A binder for this site has to cover exposed tyrosine, phenylalanine and leucine side chains on a helical surface that also bristles with lysines and arginines, so it must reconcile greasy packing with charge. The target is the 26S proteasome non-ATPase regulatory subunit 1-like protein A-like from Gossypium australe, possibly just one domain of it. All structures and outcomes here are computed, and none has been checked by experiment.

Target sequence: MCSVSTKRYNFLLVEYHNFSCTKRERYMGKKKEFLELKQGNMTVSEYEREFVRLSKYAREWVLTEVEMCKRFEKGLNEDIKLLIEILKIREFSVLAGRAHKARN

Starting binder, an 82-residue minibinder with two helices at the interface: SDEEEHARLMKKLQEQMATIDELAAKFKAKVSILQSGKAKSAEDAARLVKEADELEVEIRAKMAEFDETEEELDAVEERMAQ

This is the structural model for those sequences.
Amino acid sequence: MCSVSTKRYNFLLVEYHNFSCTKRERYMGKKKEFLELKQGNMTVSEYEREFVRLSKYAREWVLTEVEMCKRFEKGLNEDIKLLIEILKIREFSVLAGRAHKARN
Amino acid sequence: SDEEEHARLMKKLQEQMATIDELAAKFKAKVSILQSGKAKSAEDAARLVKEADELEVEIRAKMAEFDETEEELDAVEERMAQ
Repeated sequence: MCSVSTKRYNFLLVEYHNFSCTKRERYMGKKKEFLELKQGNMTVSEYEREFVRLSKYAREWVLTEVEMCKRFEKGLNEDIKLLIEILKIREFSVLAGRAHKARN
Repeated sequence: SDEEEHARLMKKLQEQMATIDELAAKFKAKVSILQSGKAKSAEDAARLVKEADELEVEIRAKMAEFDETEEELDAVEERMAQ
């Protein structure tokens, strides 16, 4: 048993490696985007939309409505954040509505 | 709802990847034995080749299933984005 040709198996190993890396980049990349998300130049509506979309990739960071609200508030621009944080809103739909109104 | 479907598909993708990783680990172990010449006999090497071939088929099928689940997830996300 000098050697069994196993060179064909190397193609699967490369294919699996590329598959795994591509999928990690997609899903971990979206999680990273969520953790770094700030309102910035977005409107409150745009920020809320992105926040909700990306939160689905990072559920461990928004396990409860309270955690979700705290994280959303933290990413708001400072003027809106100050107005909203004192209200201690614990239901996300209410929080998003108040932040939208406060933008004016 | 689309939110419930999205959560279901994300969990399914996680489970599918875990399965693929487990199968890939088994495949790598068998290939490692074959490539290092550490099979116990010619009969043992033939068994490992058969098992590696079977794992390759299964891994490719599971990667295809993962991609199909991703297409479903993409469709749900497109509906949610309006």

Each mutant is compared with the template, the best design up to that point. Residues belong to the binder unless assigned to the target.

## Alanine at 56

What does E56A do to a second-helix glutamate that rests against the target's L12? The mutant ranks about level with the template and is set aside. Alanine only grazes that leucine, so the longer side chain's contact appears dispensable.

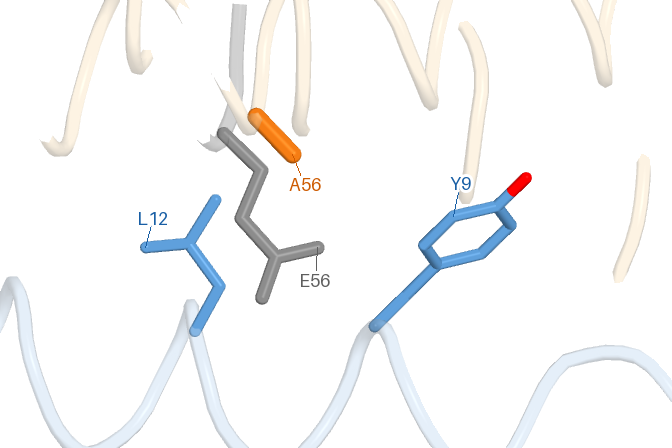
E56A near the target's Y9 and L12, with the old side chain gray, the new one orange and target residues blue. In every panel, a dashed line is a polar contact in that particular model; only those that persist from model to model count as bonds in the text.

## Glutamine at 56

And E56Q, which removes the charge from the same contact with the target's L12? Again the score hardly moves, and E56 stays. Glutamine preserves the packing, and the acid seems to matter little here.

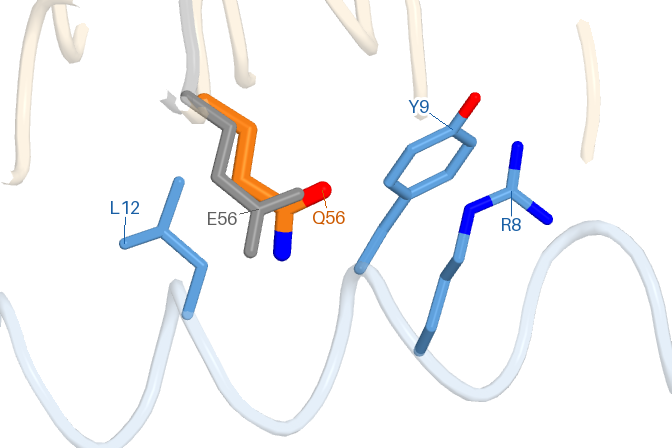
E56Q with the target's R8, Y9 and L12.

## Positions 10 and 28

How does M10I+K28N fare, given that these first-helix residues touch the target's Y27 and Y57, and its L13 and Y16, respectively? The modelled interface improves, and this mutant becomes the template. I10 lies against the target's K56 and Y57, while N28 keeps only the leucine contact. H6 and E77 now reach the target's R53, the latter through a salt bridge, and L73 meets its Y57. A closer fit at this end may explain the gain, though neither substitution is tested alone.

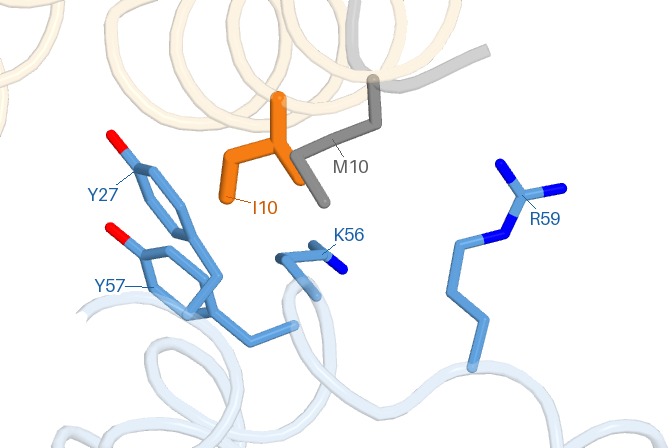
M10I with the target's Y27, K56, Y57 and R59.

## Leucine at 63

What follows from M63L, where methionine leans on the target's F19? It underperforms in silico and is dropped. Leucine touches the same ring, but distant contacts shift, and H6 loses the target's R53. The branched side chain may seat the helix differently, although the local contacts offer no clear explanation.

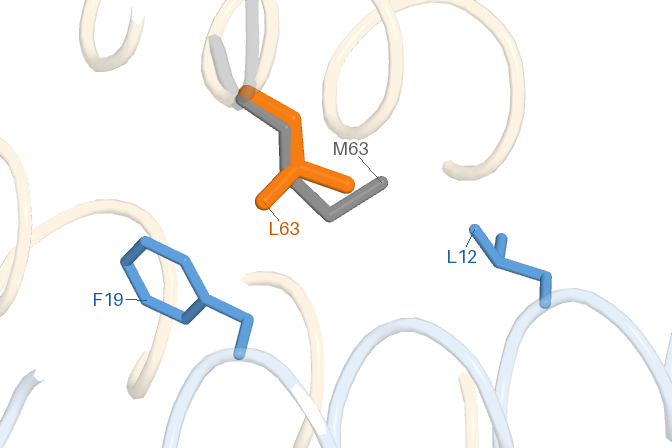
M63L with the target's L12 and F19, the old binder overlaid on the new pose.

## Tryptophan at 20

How does I20W affect the spot where isoleucine meets the target's Y16 and F19? The mutant ranks lower. Tryptophan keeps both contacts and adds the target's S20, but D21 loses its hydrogen bond to the target's Y16, and A24 leaves that ring too. The bulky indole probably disrupts the fit around the tyrosine.

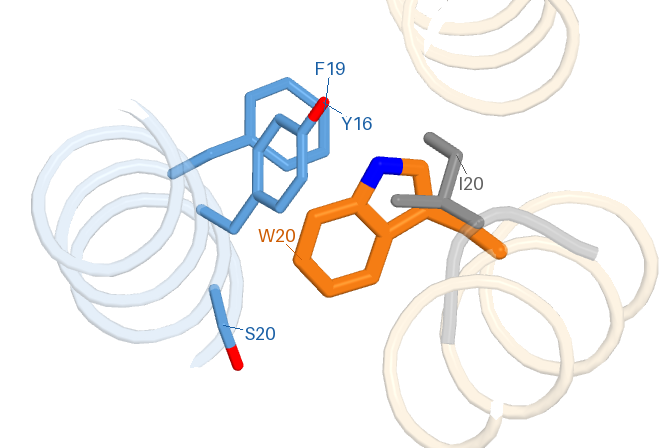
I20W with the target's Y16, F19 and S20.

## Positions 63 and 80

What about M63W+M80W, replacing one methionine on the target's F19 and another with no stable partner? The calculation disfavors the pair. W63 spreads over the target's L12, E15, Y16 and F19, and W80 reaches its R49, V52 and R53. However, R60 and F66 each lose a packing contact, so the added bulk may displace useful neighbors.

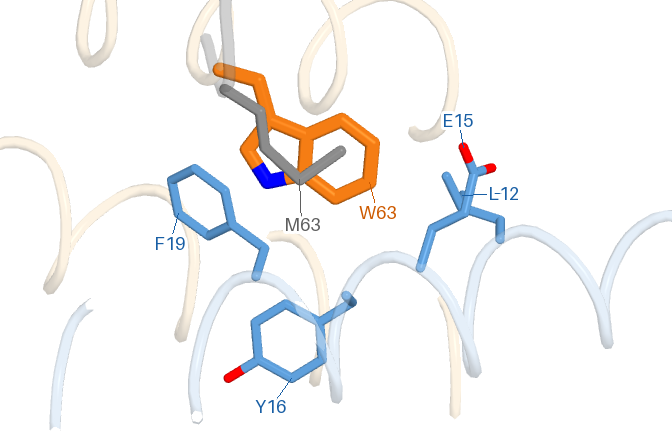
M63W with the target's L12, E15, Y16 and F19.

## Glycine at 27

What happens when F27G removes a ring lying across the target's Y9, L12 and L13? The ranking is essentially unchanged, and the template stands. Glycine scarcely reaches the target's L12, but Q35, A52 and E56 find new contacts nearby, which may compensate.

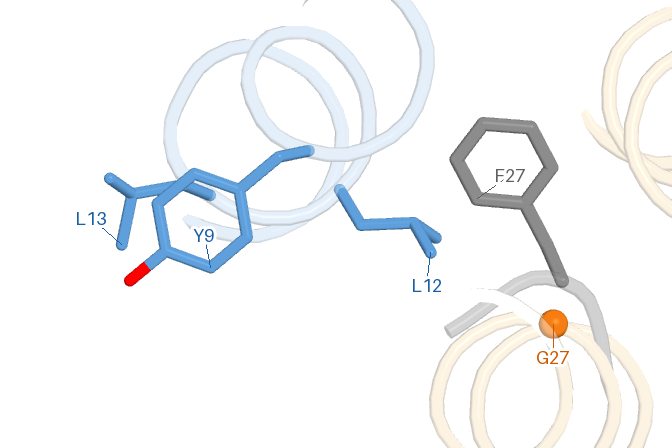
F27G with the target's Y9, L12 and L13.

## Positions 6 and 66

Where does H6R+F66L rank, when H6 touches the target's R53 and K56, and F66 its F19, K23 and Y27? It is far inferior by the score. R6 only brushes the target's Y57, L66 loses its Y27, and the E77 salt bridge disappears. Arginine may be repelled by this basic patch, but the smaller side chain at 66 could also be responsible.

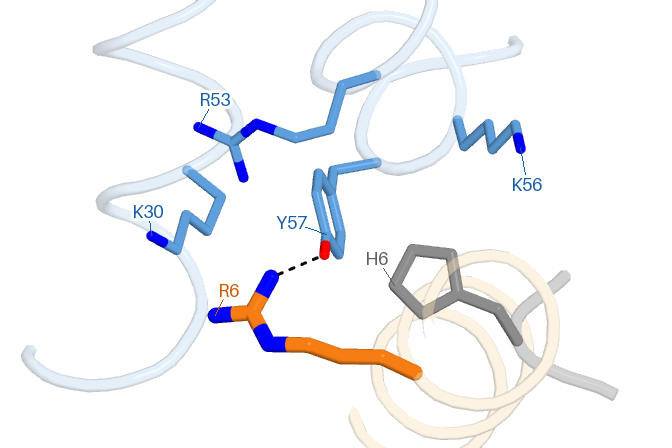
H6R with the target's K30, R53, K56 and Y57.

## Amides at 70 and 77

What comes of E70Q+E77Q, where E70 forms salt bridges with the target's K23 and R26, and E77 with its R53? The modelled interface deteriorates sharply. The glutamines still hydrogen bond to the target's K23 and Y57, but the salt bridges are gone and nearby packing loosens. Since the shapes barely change, lost charge is the likely cause.

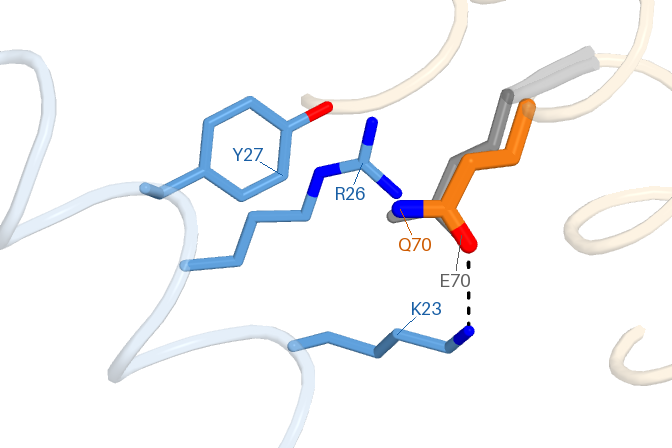
E70Q with the target's K23, R26 and Y27.

## Tyrosine at 21

How does D21Y play out, replacing an aspartate hydrogen bonded to the target's Y16? This mutant ranks much lower. The new ring hardly meets that tyrosine, and the hydrogen bond is lost. A short acceptor seems to suit this position far better than an aromatic group.

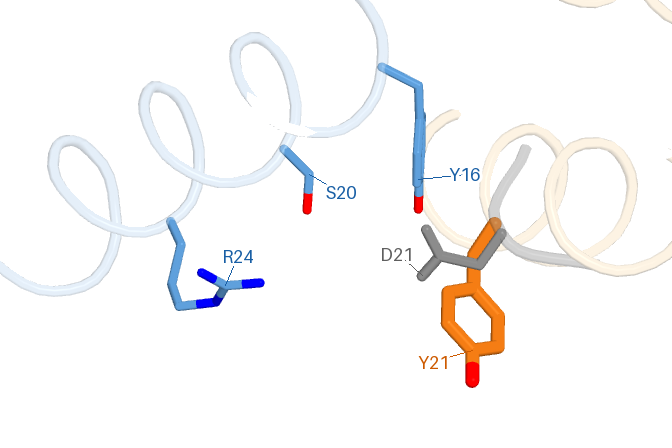
D21Y with the target's Y16, S20 and R24.

## Positions 10 and 77

What does I10M+E77K do, with I10 on the target's K56 and Y57, and E77 bound to its R53 and Y57? The mutant is inferior by the score. M10 returns to the target's Y27 and Y57, while K77 gives up the glutamate's contacts and sits near the target's positive R26. Repulsion is plausible, though the restored methionine may contribute.

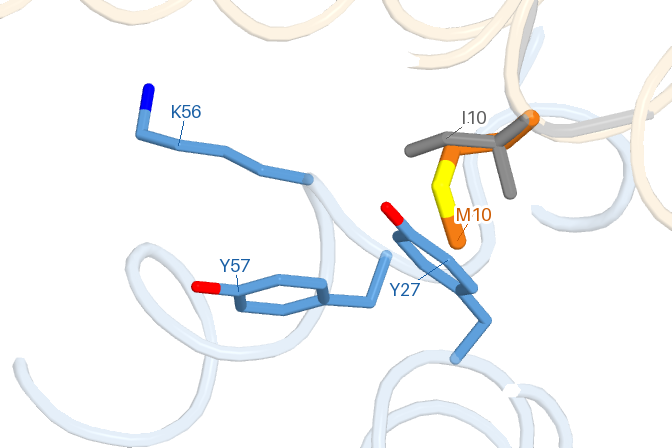
I10M with the target's Y27, K56 and Y57, the old binder overlaid on the new pose.

## Positions 70 and 74

And E70A+D74G, where both acids pair with the target's R26, and E70 also with its K23? The calculation disfavors this mutant. A70 retains only packing against the target's Y27, and G74 has no lasting partner. Lost salt bridges probably hurt, and glycine may also weaken the helix.

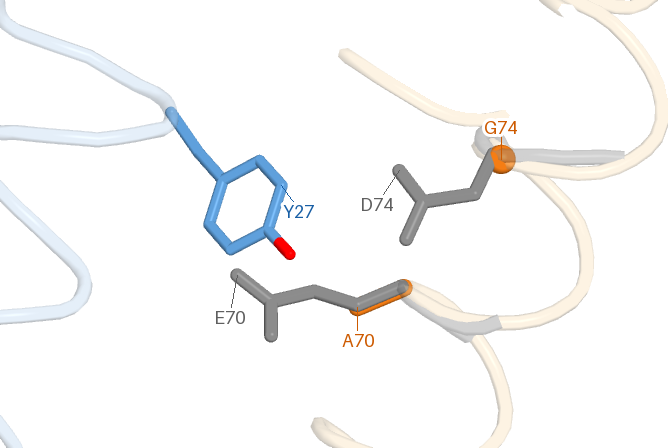
E70A+D74G with the target's Y27, the old binder overlaid on the new pose.

## Methionine at 31

What is the effect of V31M on a valine that sits against the target's Y9? The two designs rank alike, so valine stays. Methionine reaches the same ring, while Q35 and V49 each lose a hydrogen bond. This end of the interface seems to tolerate rearrangement.

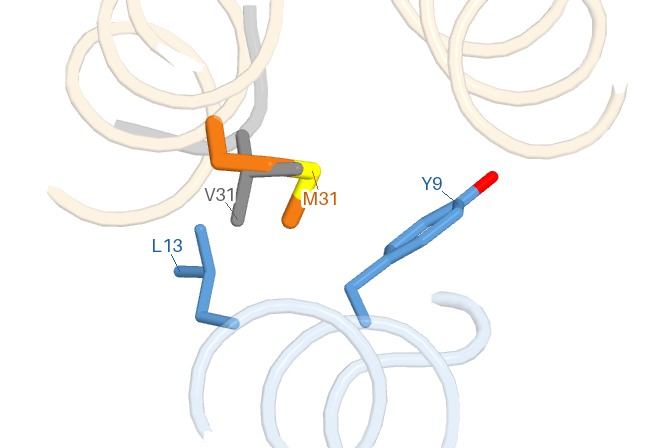
V31M with the target's Y9 and L13.

## Positions 20 and 77

How does I20V+E77Q compare, given that I20 touches the target's Y16 and F19, and E77 its R53 and Y57? It underperforms in silico by a wide margin. Valine falls short of the phenylalanine, and glutamine keeps the hydrogen bond to the target's Y57 but loses the salt bridge. Either loss could matter, though both mutants containing E77Q fall steeply.

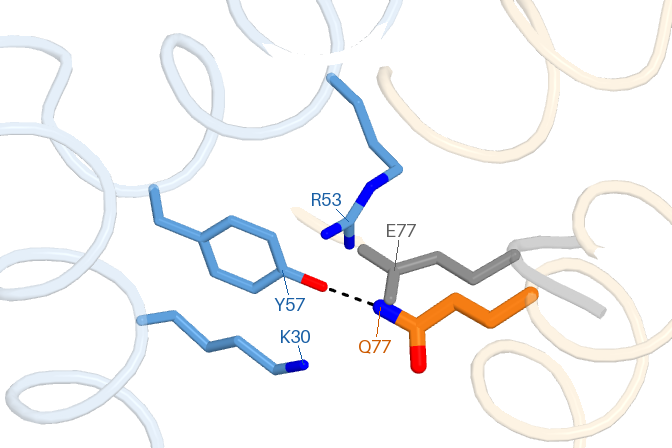
E77Q with the target's K30, R53 and Y57.

## Arginine at 28

What changes with N28R, where asparagine touches the target's L13? The calculation has no real preference, and N28 remains. Arginine makes the same contact. This tolerance hints, without proving it, that M10I mattered more than K28N earlier.

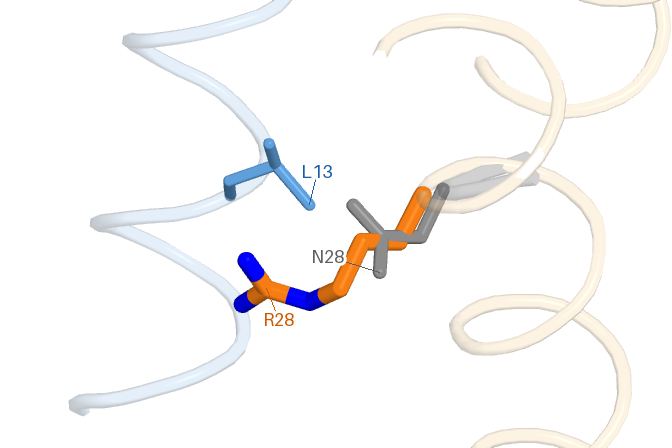
N28R with the target's L13.

## Leucine at 6

Where does H6L land, replacing the histidine against the target's R53 and K56? It outperforms the template in silico and takes its place. Leucine keeps both contacts and adds the target's Y57, while E3, L73 and M80 gain packing and F66 loses some. A nonpolar side chain probably fits well between the tyrosine ring and the hydrocarbon stems of the basic residues.

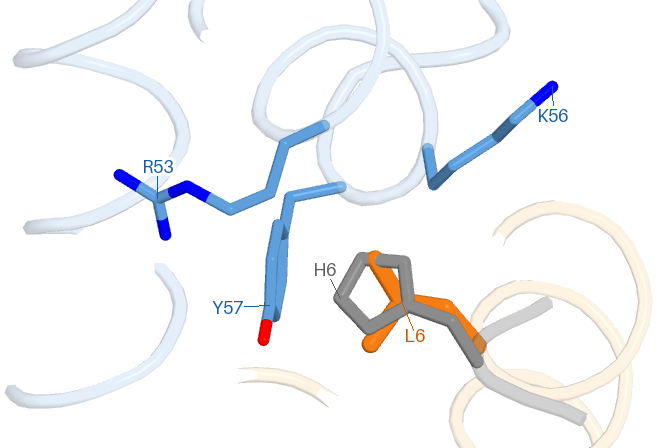
H6L with the target's R53, K56 and Y57.

## Asparagine at 67

What does D67N mean for an aspartate paired with the target's K23? The modelled interface holds steady, and the template is kept. A hydrogen bond replaces the salt bridge, perhaps sufficing because E70 still offers that lysine a negative charge.

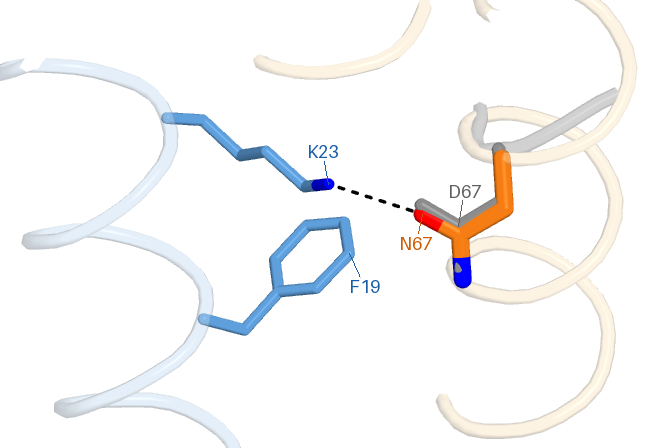
D67N with the target's F19 and K23.

## Positions 17 and 27

How does M17Q+F27M fare, when M17 touches the target's F19 and K23, and F27 its Y9, L12 and L13? It roughly ties with the template and is not carried forward. Q17 trades its packing for a hydrogen bond to the target's S20, and M27 covers the same residues as the ring. Both positions appear accommodating, unless opposing effects cancel.

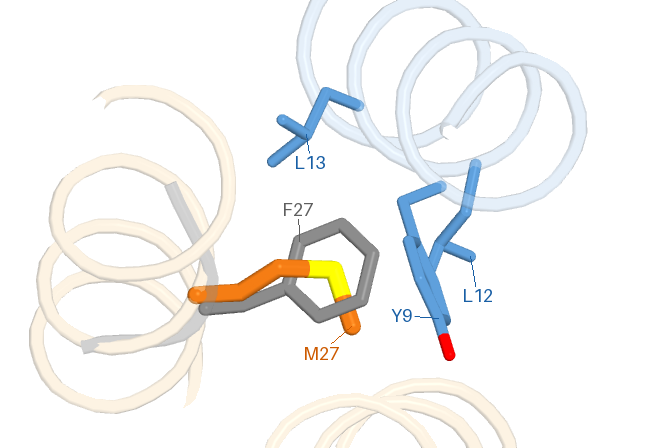
F27M with the target's Y9, L12 and L13.

## Asparagine at 6

What results from L6N, where leucine lies against the target's R53, K56 and Y57? The mutant ranks lower, so leucine stays. Asparagine makes only glancing contact with the lysine, and the packing that E3, L73 and M80 had gained vanishes. This supports the inference that the position needs nonpolar surface.

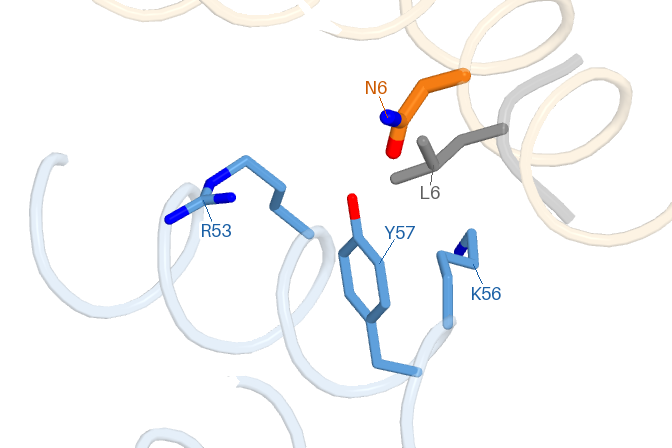
L6N with the target's R53, K56 and Y57.

## What the predictions favor

The best design carries H6L+M10I+K28N, ranks far above the start and has a confidently predicted interface.

Its sequence: SDEEELARLIKKLQEQMATIDELAAKFNAKVSILQSGKAKSAEDAARLVKEADELEVEIRAKMAEFDETEEELDAVEERMAQ

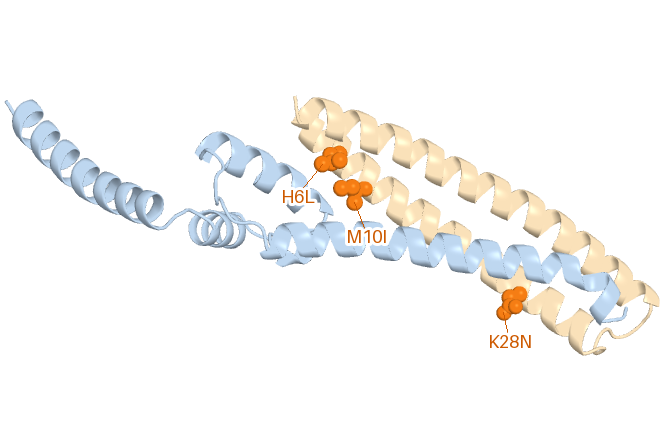
The final complex, with the target pale blue, the binder pale orange and side chains that differ from the start as orange spheres.

The predictions favor aliphatic side chains against the target's K56 and Y57: leucine at 6 and, less certainly, isoleucine at 10. Around the target's Y16 and F19, they favor keeping I20, M63 and the short hydrogen-bond acceptor D21. Along the second helix, acids at 70, 74 and 77 match the target's K23, R26 and R53, although that evidence comes from double substitutions.

Positions 27, 28, 31, 56 and 67 tolerate the replacements tried. The changes to avoid, by these calculations, are large aromatics around the target's Y16, a small polar side chain at 6, loss of the acids at 70, 74 and 77, and probably positive charge facing the target's basic patch.